# Recognizing a helical surface of Cmr5 with a minibinder

Cmr5, a CRISPR type III-B/RAMP module-associated protein from Eubacteriales, poses a problem of mixed chemistry. Hydrophobic and aromatic side chains share this site with charged ones, so a partner must cover the nonpolar surface while accommodating the charges beside it.

Target sequence: MLTSNDEKIRFIHEYFSKHIKNKEKFKYVEDIPFMIRNNGLFNTLMYLRDKGKEESIFVMFSNYYEIISQSDNLLIDIFNMHKELNRDYLIYTHEFYEFACQLKIYFRTI

Starting minibinder, 72 residues: MTEEELKKIVKEIIDKIRELIEKETDDPEEQKKEIKFEINLLKELIQYVDDEELIEKAEKEIKEAEEFLKNN

In silico complex, binder last:
Amino acid sequence: MLTSNDEKIRFIHEYFSKHIKNKEKFKYVEDIPFMIRNNGLFNTLMYLRDKGKEESIFVMFSNYYEIISQSDNLLIDIFNMHKELNRDYLIYTHEFYEFACQLKIYFRTI
Amino acid sequence: MTEEELKKIVKEIIDKIRELIEKETDDPEEQKKEIKFEINLLKELIQYVDDEELIEKAEKEIKEAEEFLKNN
Repeated sequence: MLTSNDEKIRFIHEYFSKHIKNKEKFKYVEDIPFMIRNNGLFNTLMYLRDKGKEESIFVMFSNYYEIISQSDNLLIDIFNMHKELNRDYLIYTHEFYEFACQLKIYFRTI
Repeated sequence: MTEEELKKIVKEIIDKIRELIEKETDDPEEQKKEIKFEINLLKELIQYVDDEELIEKAEKEIKEAEEFLKNN
């Protein structure tokens, strides 16, 4: 993992406390780990983008990606890694899978 | 990503597979899906590893995990 689980939880908590006001709208976060496993990272990110444009789970993933990669182009970067068979796609698939697992746990506790 | 970061991630996945196998669960089908995902990721990542000892450790864990999936 590029960050620890504690670092992931802190980021998720800070994002939810600042940006997420209606938990009910975001029940789909519980499915994200399953979607990454079955549909792959890129397709999961496309799904998340389509769920919302602002103050959304996609924006959370994008902000997290910016911290760990120094890039604000999550979807474009992941698409290019996937298309080019870049090994970093596998590394970020693992990273975002673990992030999604922590998000699911966090979501259940609030 | 550096080779050192890649090796660290491979080691973490090996440990994760072992943890998943040993974990008591009330949803064994979900456990098996999680294990399968980690196995597939590990198989793909070790193709980029240049450390023979780490490759052997990963292959051993994959074989043991696949046997677990067959028997459970």

The binder's first helix meets target Ile91 and His94, while its second extends from target Arg37 and Tyr97 across Leu90 to Arg87. Each round mutates the incumbent, the best binder so far. All structures and binding effects described here come from computation rather than measurement.

## 1. Leucine in place of Glu34

With leucine in place of Glu34, the predicted hold on the target is looser than the starting design's. The glutamate, on helix 2, only grazes target Arg37 and Tyr97, and the variant cannot be placed reliably. An acid near the arginine may matter even without close contact.

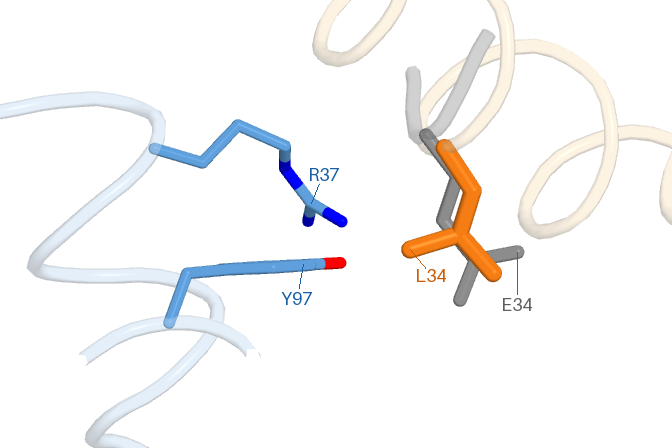
Leucine (orange) in place of Glu34 (gray), with target Arg37 and Tyr97 (blue). The close-ups each come from a single predicted structure, whose polar contacts are dashed; the discussion ignores those that don't recur across predictions.

## 2. Leucine in place of Glu44

Leucine in place of Glu44 is computed to be unfavorable for binding. This helix 2 glutamate rests against target Leu90, seemingly a natural partner for leucine, yet no dependable complex emerges. The position may need a polar tip facing water.

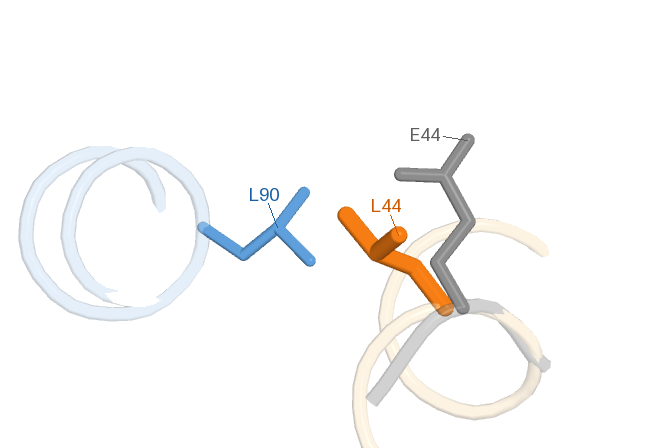
Leucine in place of Glu44, overlaid on the earlier pose, with target Leu90.

## 3. Alanine in place of Glu12, methionine in place of Phe37

With alanine in place of Glu12 and methionine in place of Phe37, modelled affinity declines. In the incumbent, Glu12 on helix 1 hydrogen-bonds to the backbone of target Met1, and Phe37 on helix 2 lies against target Arg37, Thr93 and Tyr97. The variant's placement is uncertain, and losing either the carboxylate or the ring could be responsible.

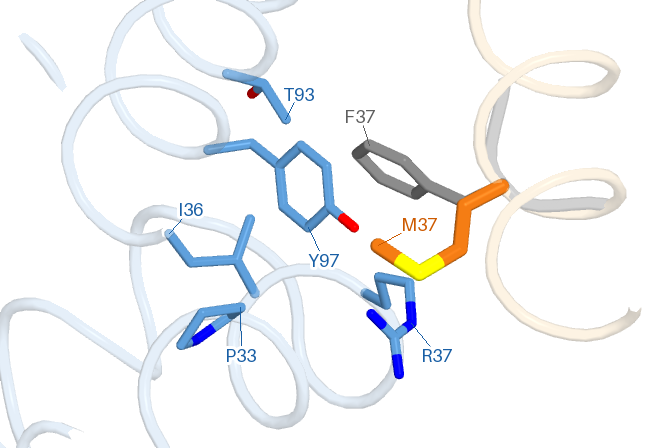
Methionine in place of Phe37, overlaid on the earlier pose, with target Ile36, Arg37, Thr93 and Tyr97.

## 4. Alanine in place of Leu6

Alanine in place of Leu6 loosens the predicted hold. The leucine, early in helix 1, merely brushes target Arg87 and Ile91, and the variant has no well-defined binding mode. Such light contacts do little to explain the loss.

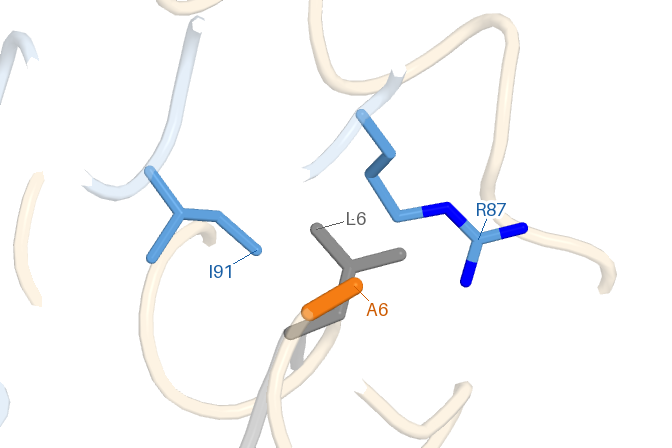
Alanine in place of Leu6, with target Arg87 and Ile91.

## 5. Aspartate in place of Glu30, glutamine in place of Glu44

Aspartate in place of Glu30, together with glutamine in place of Glu44, is strongly favorable for predicted binding, and both are carried forward. Asp30 keeps the salt bridge to target Arg37, and Gln44 stays against target Leu90. Between them on helix 2, Glu34 gains packing and a hydrogen bond with target Tyr97. The shorter acid or the neutral amide may let the helix seat better, but their contributions cannot be separated.

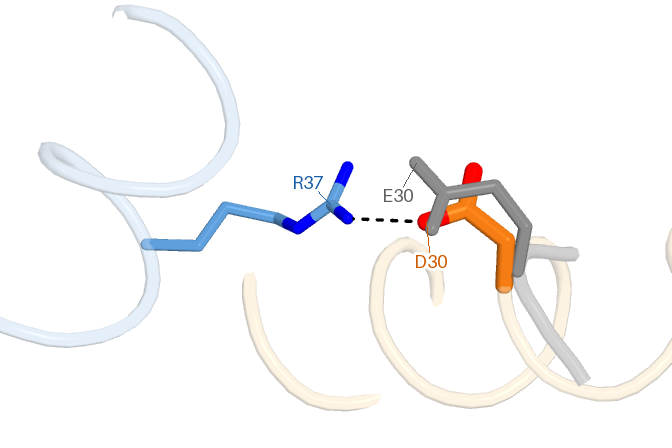
Aspartate in place of Glu30, with target Arg37.

## 6. Tyrosine in place of Phe37, glycine in place of Leu45

With tyrosine in place of Phe37 and glycine in place of Leu45, computed affinity falls far below the new incumbent's. The original residues cover target Arg37, Thr93, Tyr97 and Leu90, whereas the variant finds no credible arrangement. Glycine removes the side chain facing Leu90 and may destabilize helix 2, though this round isolates neither mutation.

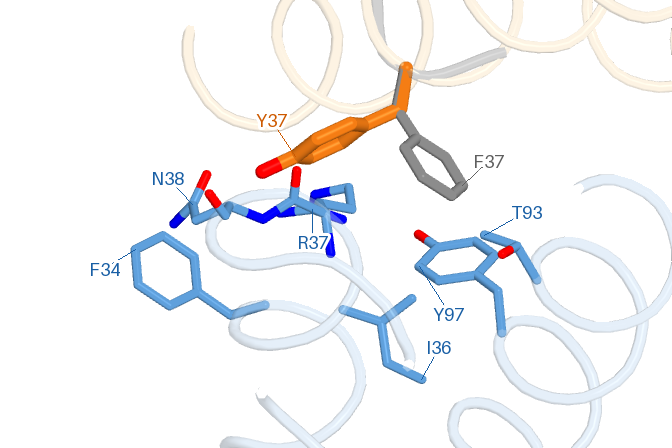
Tyrosine in place of Phe37, overlaid on the earlier pose, with target Ile36, Arg37, Thr93 and Tyr97.

## 7. Phenylalanine in place of Leu41

Phenylalanine in place of Leu41 makes the modelled hold far looser. The helix 2 leucine sits on target Leu90 and His94. The ring also reaches target Ile91, and binder Glu38 gains a hydrogen bond to His94, but binder Met1 loses its packing against target Leu2, Asp88 and Tyr92. Extra bulk at the center plausibly disturbs the edge.

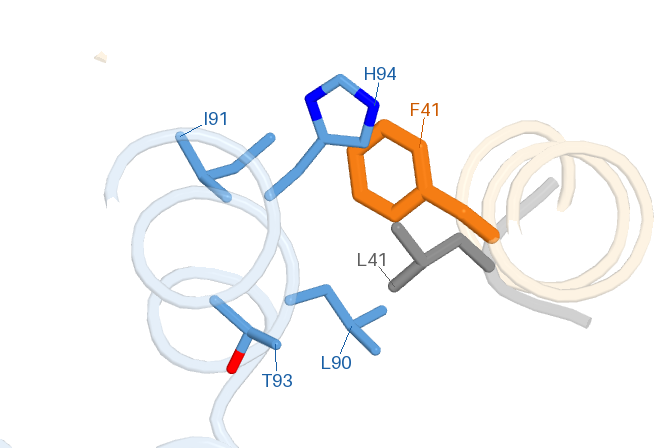
Phenylalanine in place of Leu41, with target Leu90, Ile91, Thr93 and His94.

## 8. Lysine in place of Glu34

Lysine in place of Glu34 is predicted to be strongly unfavorable for binding. The glutamate leans on target Tyr97 and hydrogen-bonds to it, while the variant's contacts cannot be assigned. Lysine's charged amine cannot accept a hydrogen bond and may repel target Arg37.

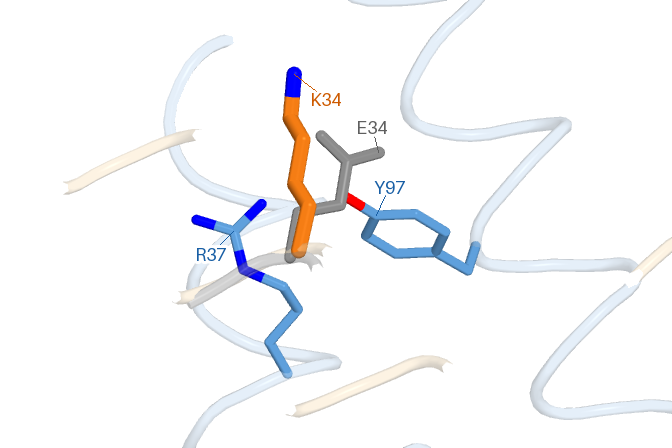
Lysine in place of Glu34, overlaid on the earlier pose, with target Arg37 and Tyr97.

## 9. Proline in place of Asp30

With proline in place of Asp30, computed affinity drops sharply. Proline cannot reproduce the aspartate's salt bridge to target Arg37 and may also distort helix 2. No trustworthy complex is available to distinguish these explanations.

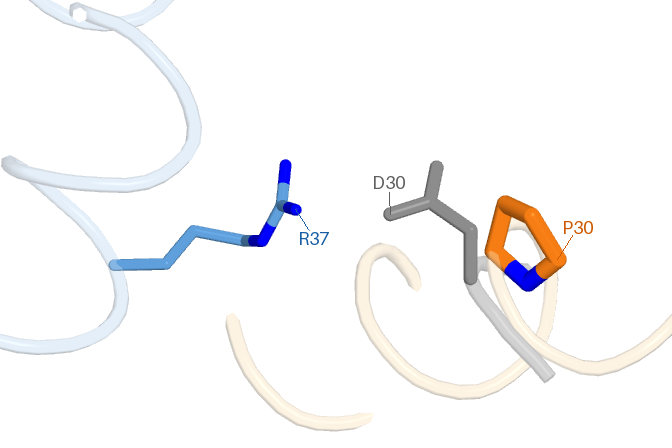
Proline in place of Asp30, with target Arg37.

## 10. Lysine in place of Glu5, alanine in place of Leu41

Lysine in place of Glu5 and alanine in place of Leu41 give a much looser predicted hold. Glu5, on helix 1, only skims target Leu2, whereas Leu41 covers target Leu90 and His94. The variant's orientation is unresolved. Lost central packing is a plausible cause, but the charge reversal may contribute.

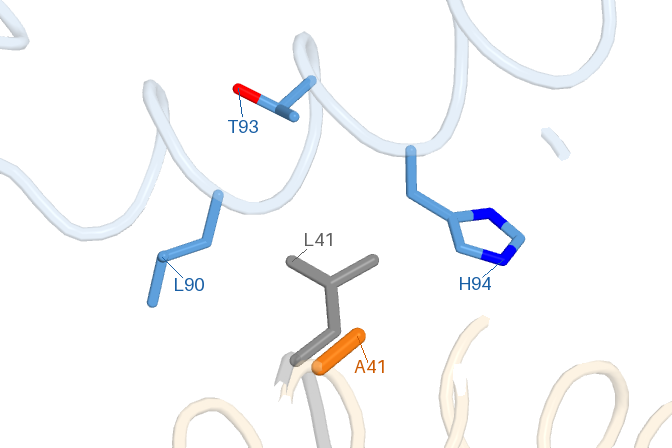
Alanine in place of Leu41, with target Leu90, Thr93 and His94.

## 11. Histidine in place of Glu38

Histidine in place of Glu38 is favorable for modelled binding and joins the incumbent. The helix 2 glutamate lies near target Glu98, acid beside acid, while histidine settles against target Tyr97. Relief of that repulsion and the new packing apparently outweigh the loss of binder Lys16's salt bridge to Glu98.

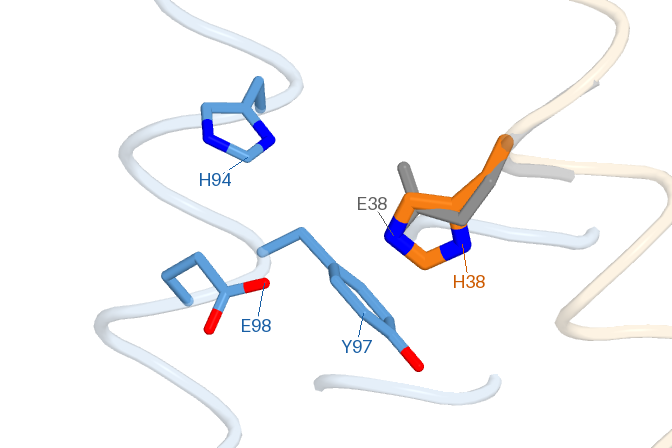
Histidine in place of Glu38, with target His94, Tyr97 and Glu98.

## 12. Threonine in place of Ile9

With threonine in place of Ile9, predicted affinity improves, and the mutation is retained. The incumbent's isoleucine contacts target Leu2 and His94; threonine contacts target Ile91 and His94. Binder Glu5 and Glu12 now rest against target Leu2 and Met1, respectively, suggesting that the smaller side chain lets helix 1 fit closer to the target's amino terminus.

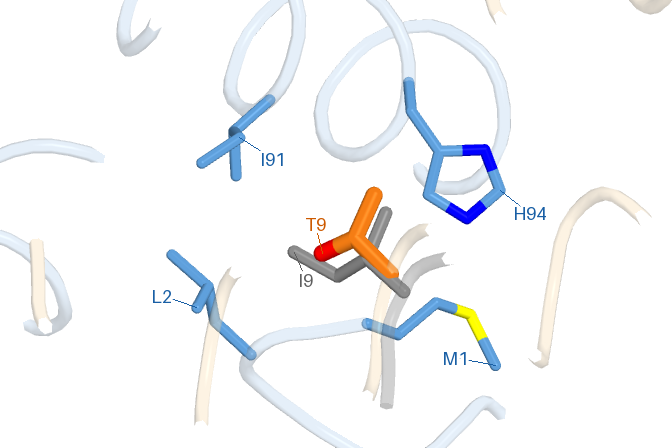
Threonine in place of Ile9, with target Met1, Leu2, Ile91 and His94.

## 13. Lysine in place of Glu34

On the updated incumbent, lysine in place of Glu34 leaves the computed hold far looser. The glutamate now lies against both target Arg37 and Tyr97, hydrogen-bonding to the latter, and the variant has no convincing docked structure. As in round 8, positive charge seems poorly suited beside the arginine.

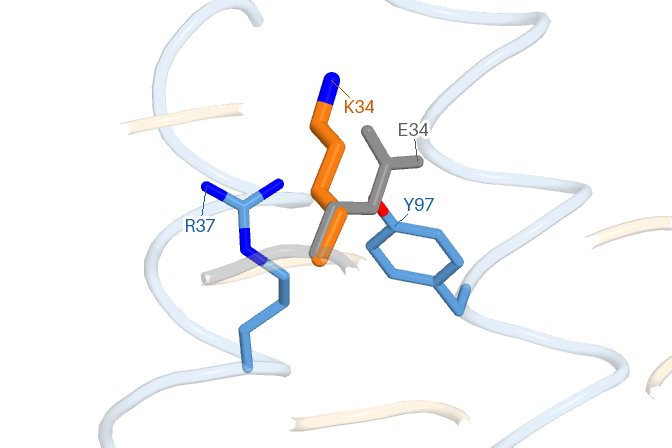
Lysine in place of Glu34, overlaid on the earlier pose, with target Arg37 and Tyr97.

## 14. Tyrosine in place of Phe37

Tyrosine in place of Phe37 is about neutral for predicted binding, so phenylalanine stays. Of the ring's contacts with target Ile36, Arg37, Thr93 and Tyr97, only Arg37 remains. Binder Glu34 and Leu41 also lose packing against Tyr97 and Thr93, respectively. The contacts do not explain this tolerance, which points toward glycine as the liability in round 6, albeit in a different background.

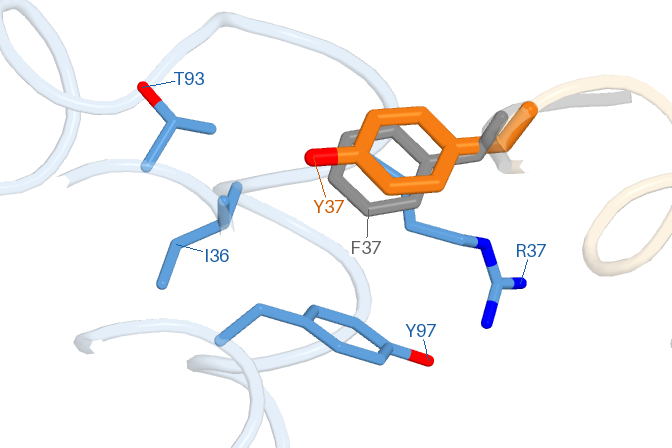
Tyrosine in place of Phe37, with target Ile36, Arg37, Thr93 and Tyr97.

## 15. Leucine in place of Lys8

With leucine in place of Lys8, modelled affinity is on par with the incumbent's, and lysine remains. Either side chain on helix 1 makes only glancing contact with target Met1, probably too little for its chemistry to matter.

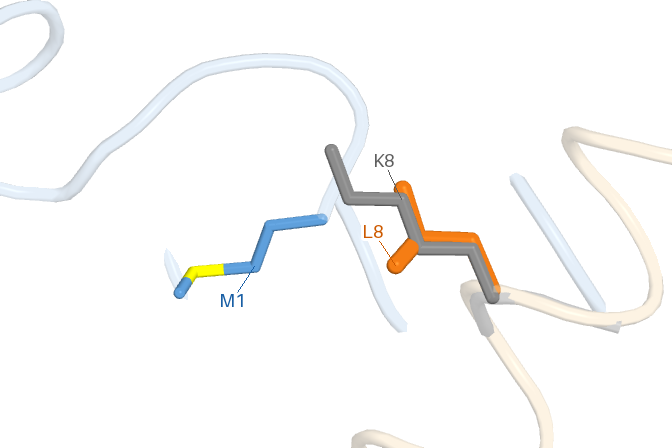
Leucine in place of Lys8, with target Met1.

## 16. Alanine in place of Glu5, valine in place of Leu41

Alanine in place of Glu5 and valine in place of Leu41 leave the predicted hold about as firm, and neither is adopted. Alanine scarcely reaches target Leu2. Valine only brushes target Leu90, where leucine covers Leu90, Thr93 and His94. A modestly smaller aliphatic group seems tolerable in this pairing, despite the thinner contacts.

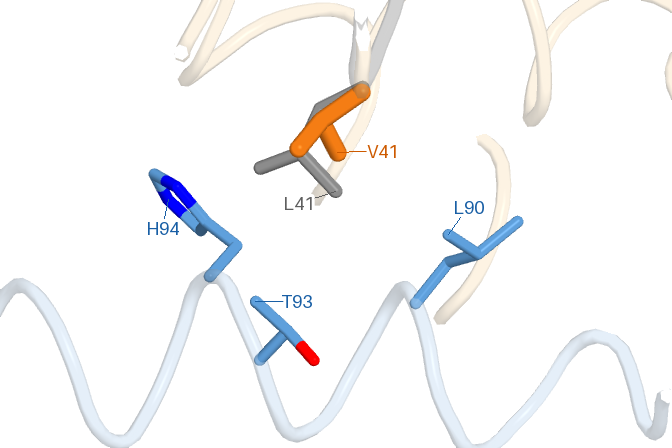
Valine in place of Leu41, with target Leu90, Thr93 and His94.

## 17. Asparagine in place of Ile13

Asparagine in place of Ile13 is computed to be roughly neutral for binding, and the incumbent stands. This helix 1 position trades packing against target His94 for a hydrogen bond. Binder Tyr48 gains contact with target Leu90 and a hydrogen bond to the backbone of target Leu85. These gains may just offset the lost packing and the cost of desolvating an amide.

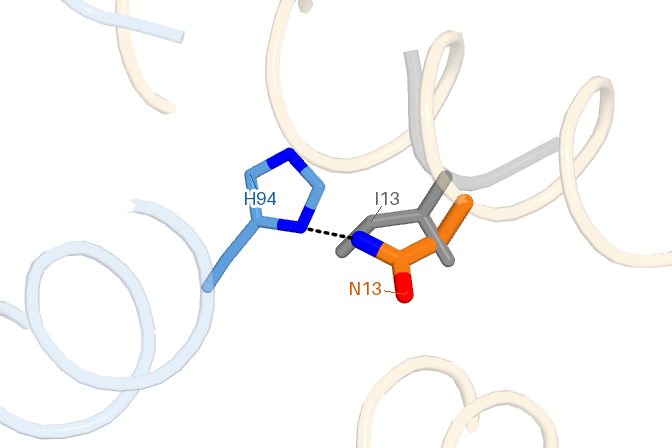
Asparagine in place of Ile13, with target His94.

## 18. Isoleucine in place of Leu6

With isoleucine in place of Leu6, predicted affinity is about level with the incumbent's, so leucine is kept. Leucine now rests on target Arg87 and Ile91, isoleucine on Arg87 alone. Binder Glu3 loses its salt bridge to Arg87, and binder Glu5 its packing against target Leu2. Given the alanine result, hydrophobic bulk may matter more here than exact contacts.

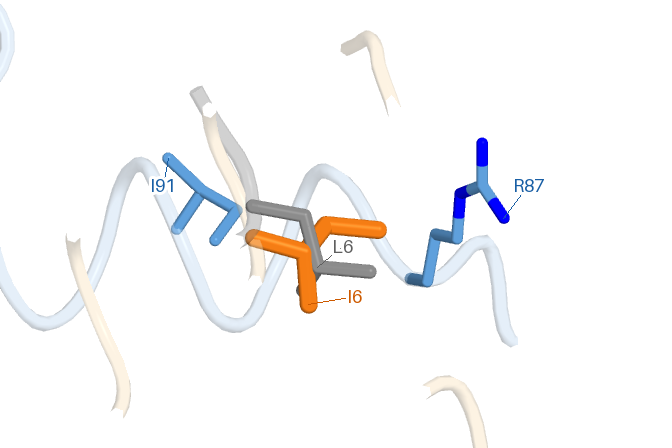
Isoleucine in place of Leu6, with target Arg87 and Ile91.

## The resulting design and the site's preferences

The best design is the incumbent from round 12, carrying Thr9, Asp30, His38 and Gln44. Its predicted binding is far better than the starting design's, and its interface is modelled with confidence.

Final sequence: MTEEELKKTVKEIIDKIRELIEKETDDPEDQKKEIKFHINLLKQLIQYVDDEELIEKAEKEIKEAEEFLKNN

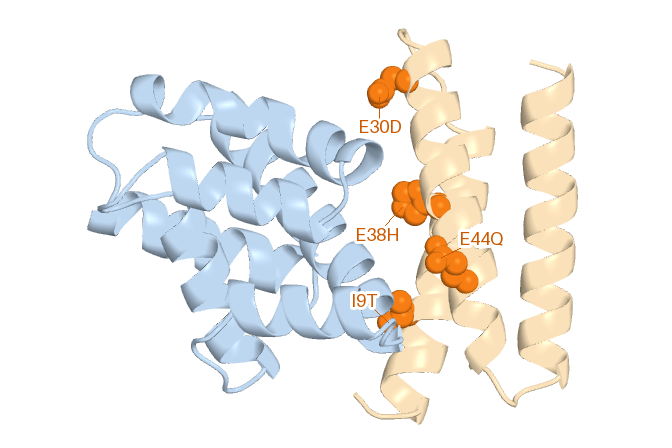
The final complex, with the target pale blue, the binder pale orange and the mutated side chains as orange spheres.

On binder helix 2, the predictions favor acids at positions 30 and 34, facing target Arg37 and Tyr97, and histidine over glutamate at 38, near target Glu98. They support an aromatic ring at 37 and medium aliphatic side chains at 41 and 45 over target Leu90, with polar glutamine at 44, although much of this evidence comes from paired mutations.

On helix 1, they favor a substantial aliphatic residue at 6 and threonine over isoleucine at 9, near target Ile91, while positions 8 and 13 appear more permissive. The binder's Met1 packing also seems worth preserving. The changes they disfavor are lysine or leucine at 34, proline at 30, phenylalanine at 41, leucine at 44 and alanine at 6, and probably cutting position 41 back to alanine or 45 to glycine.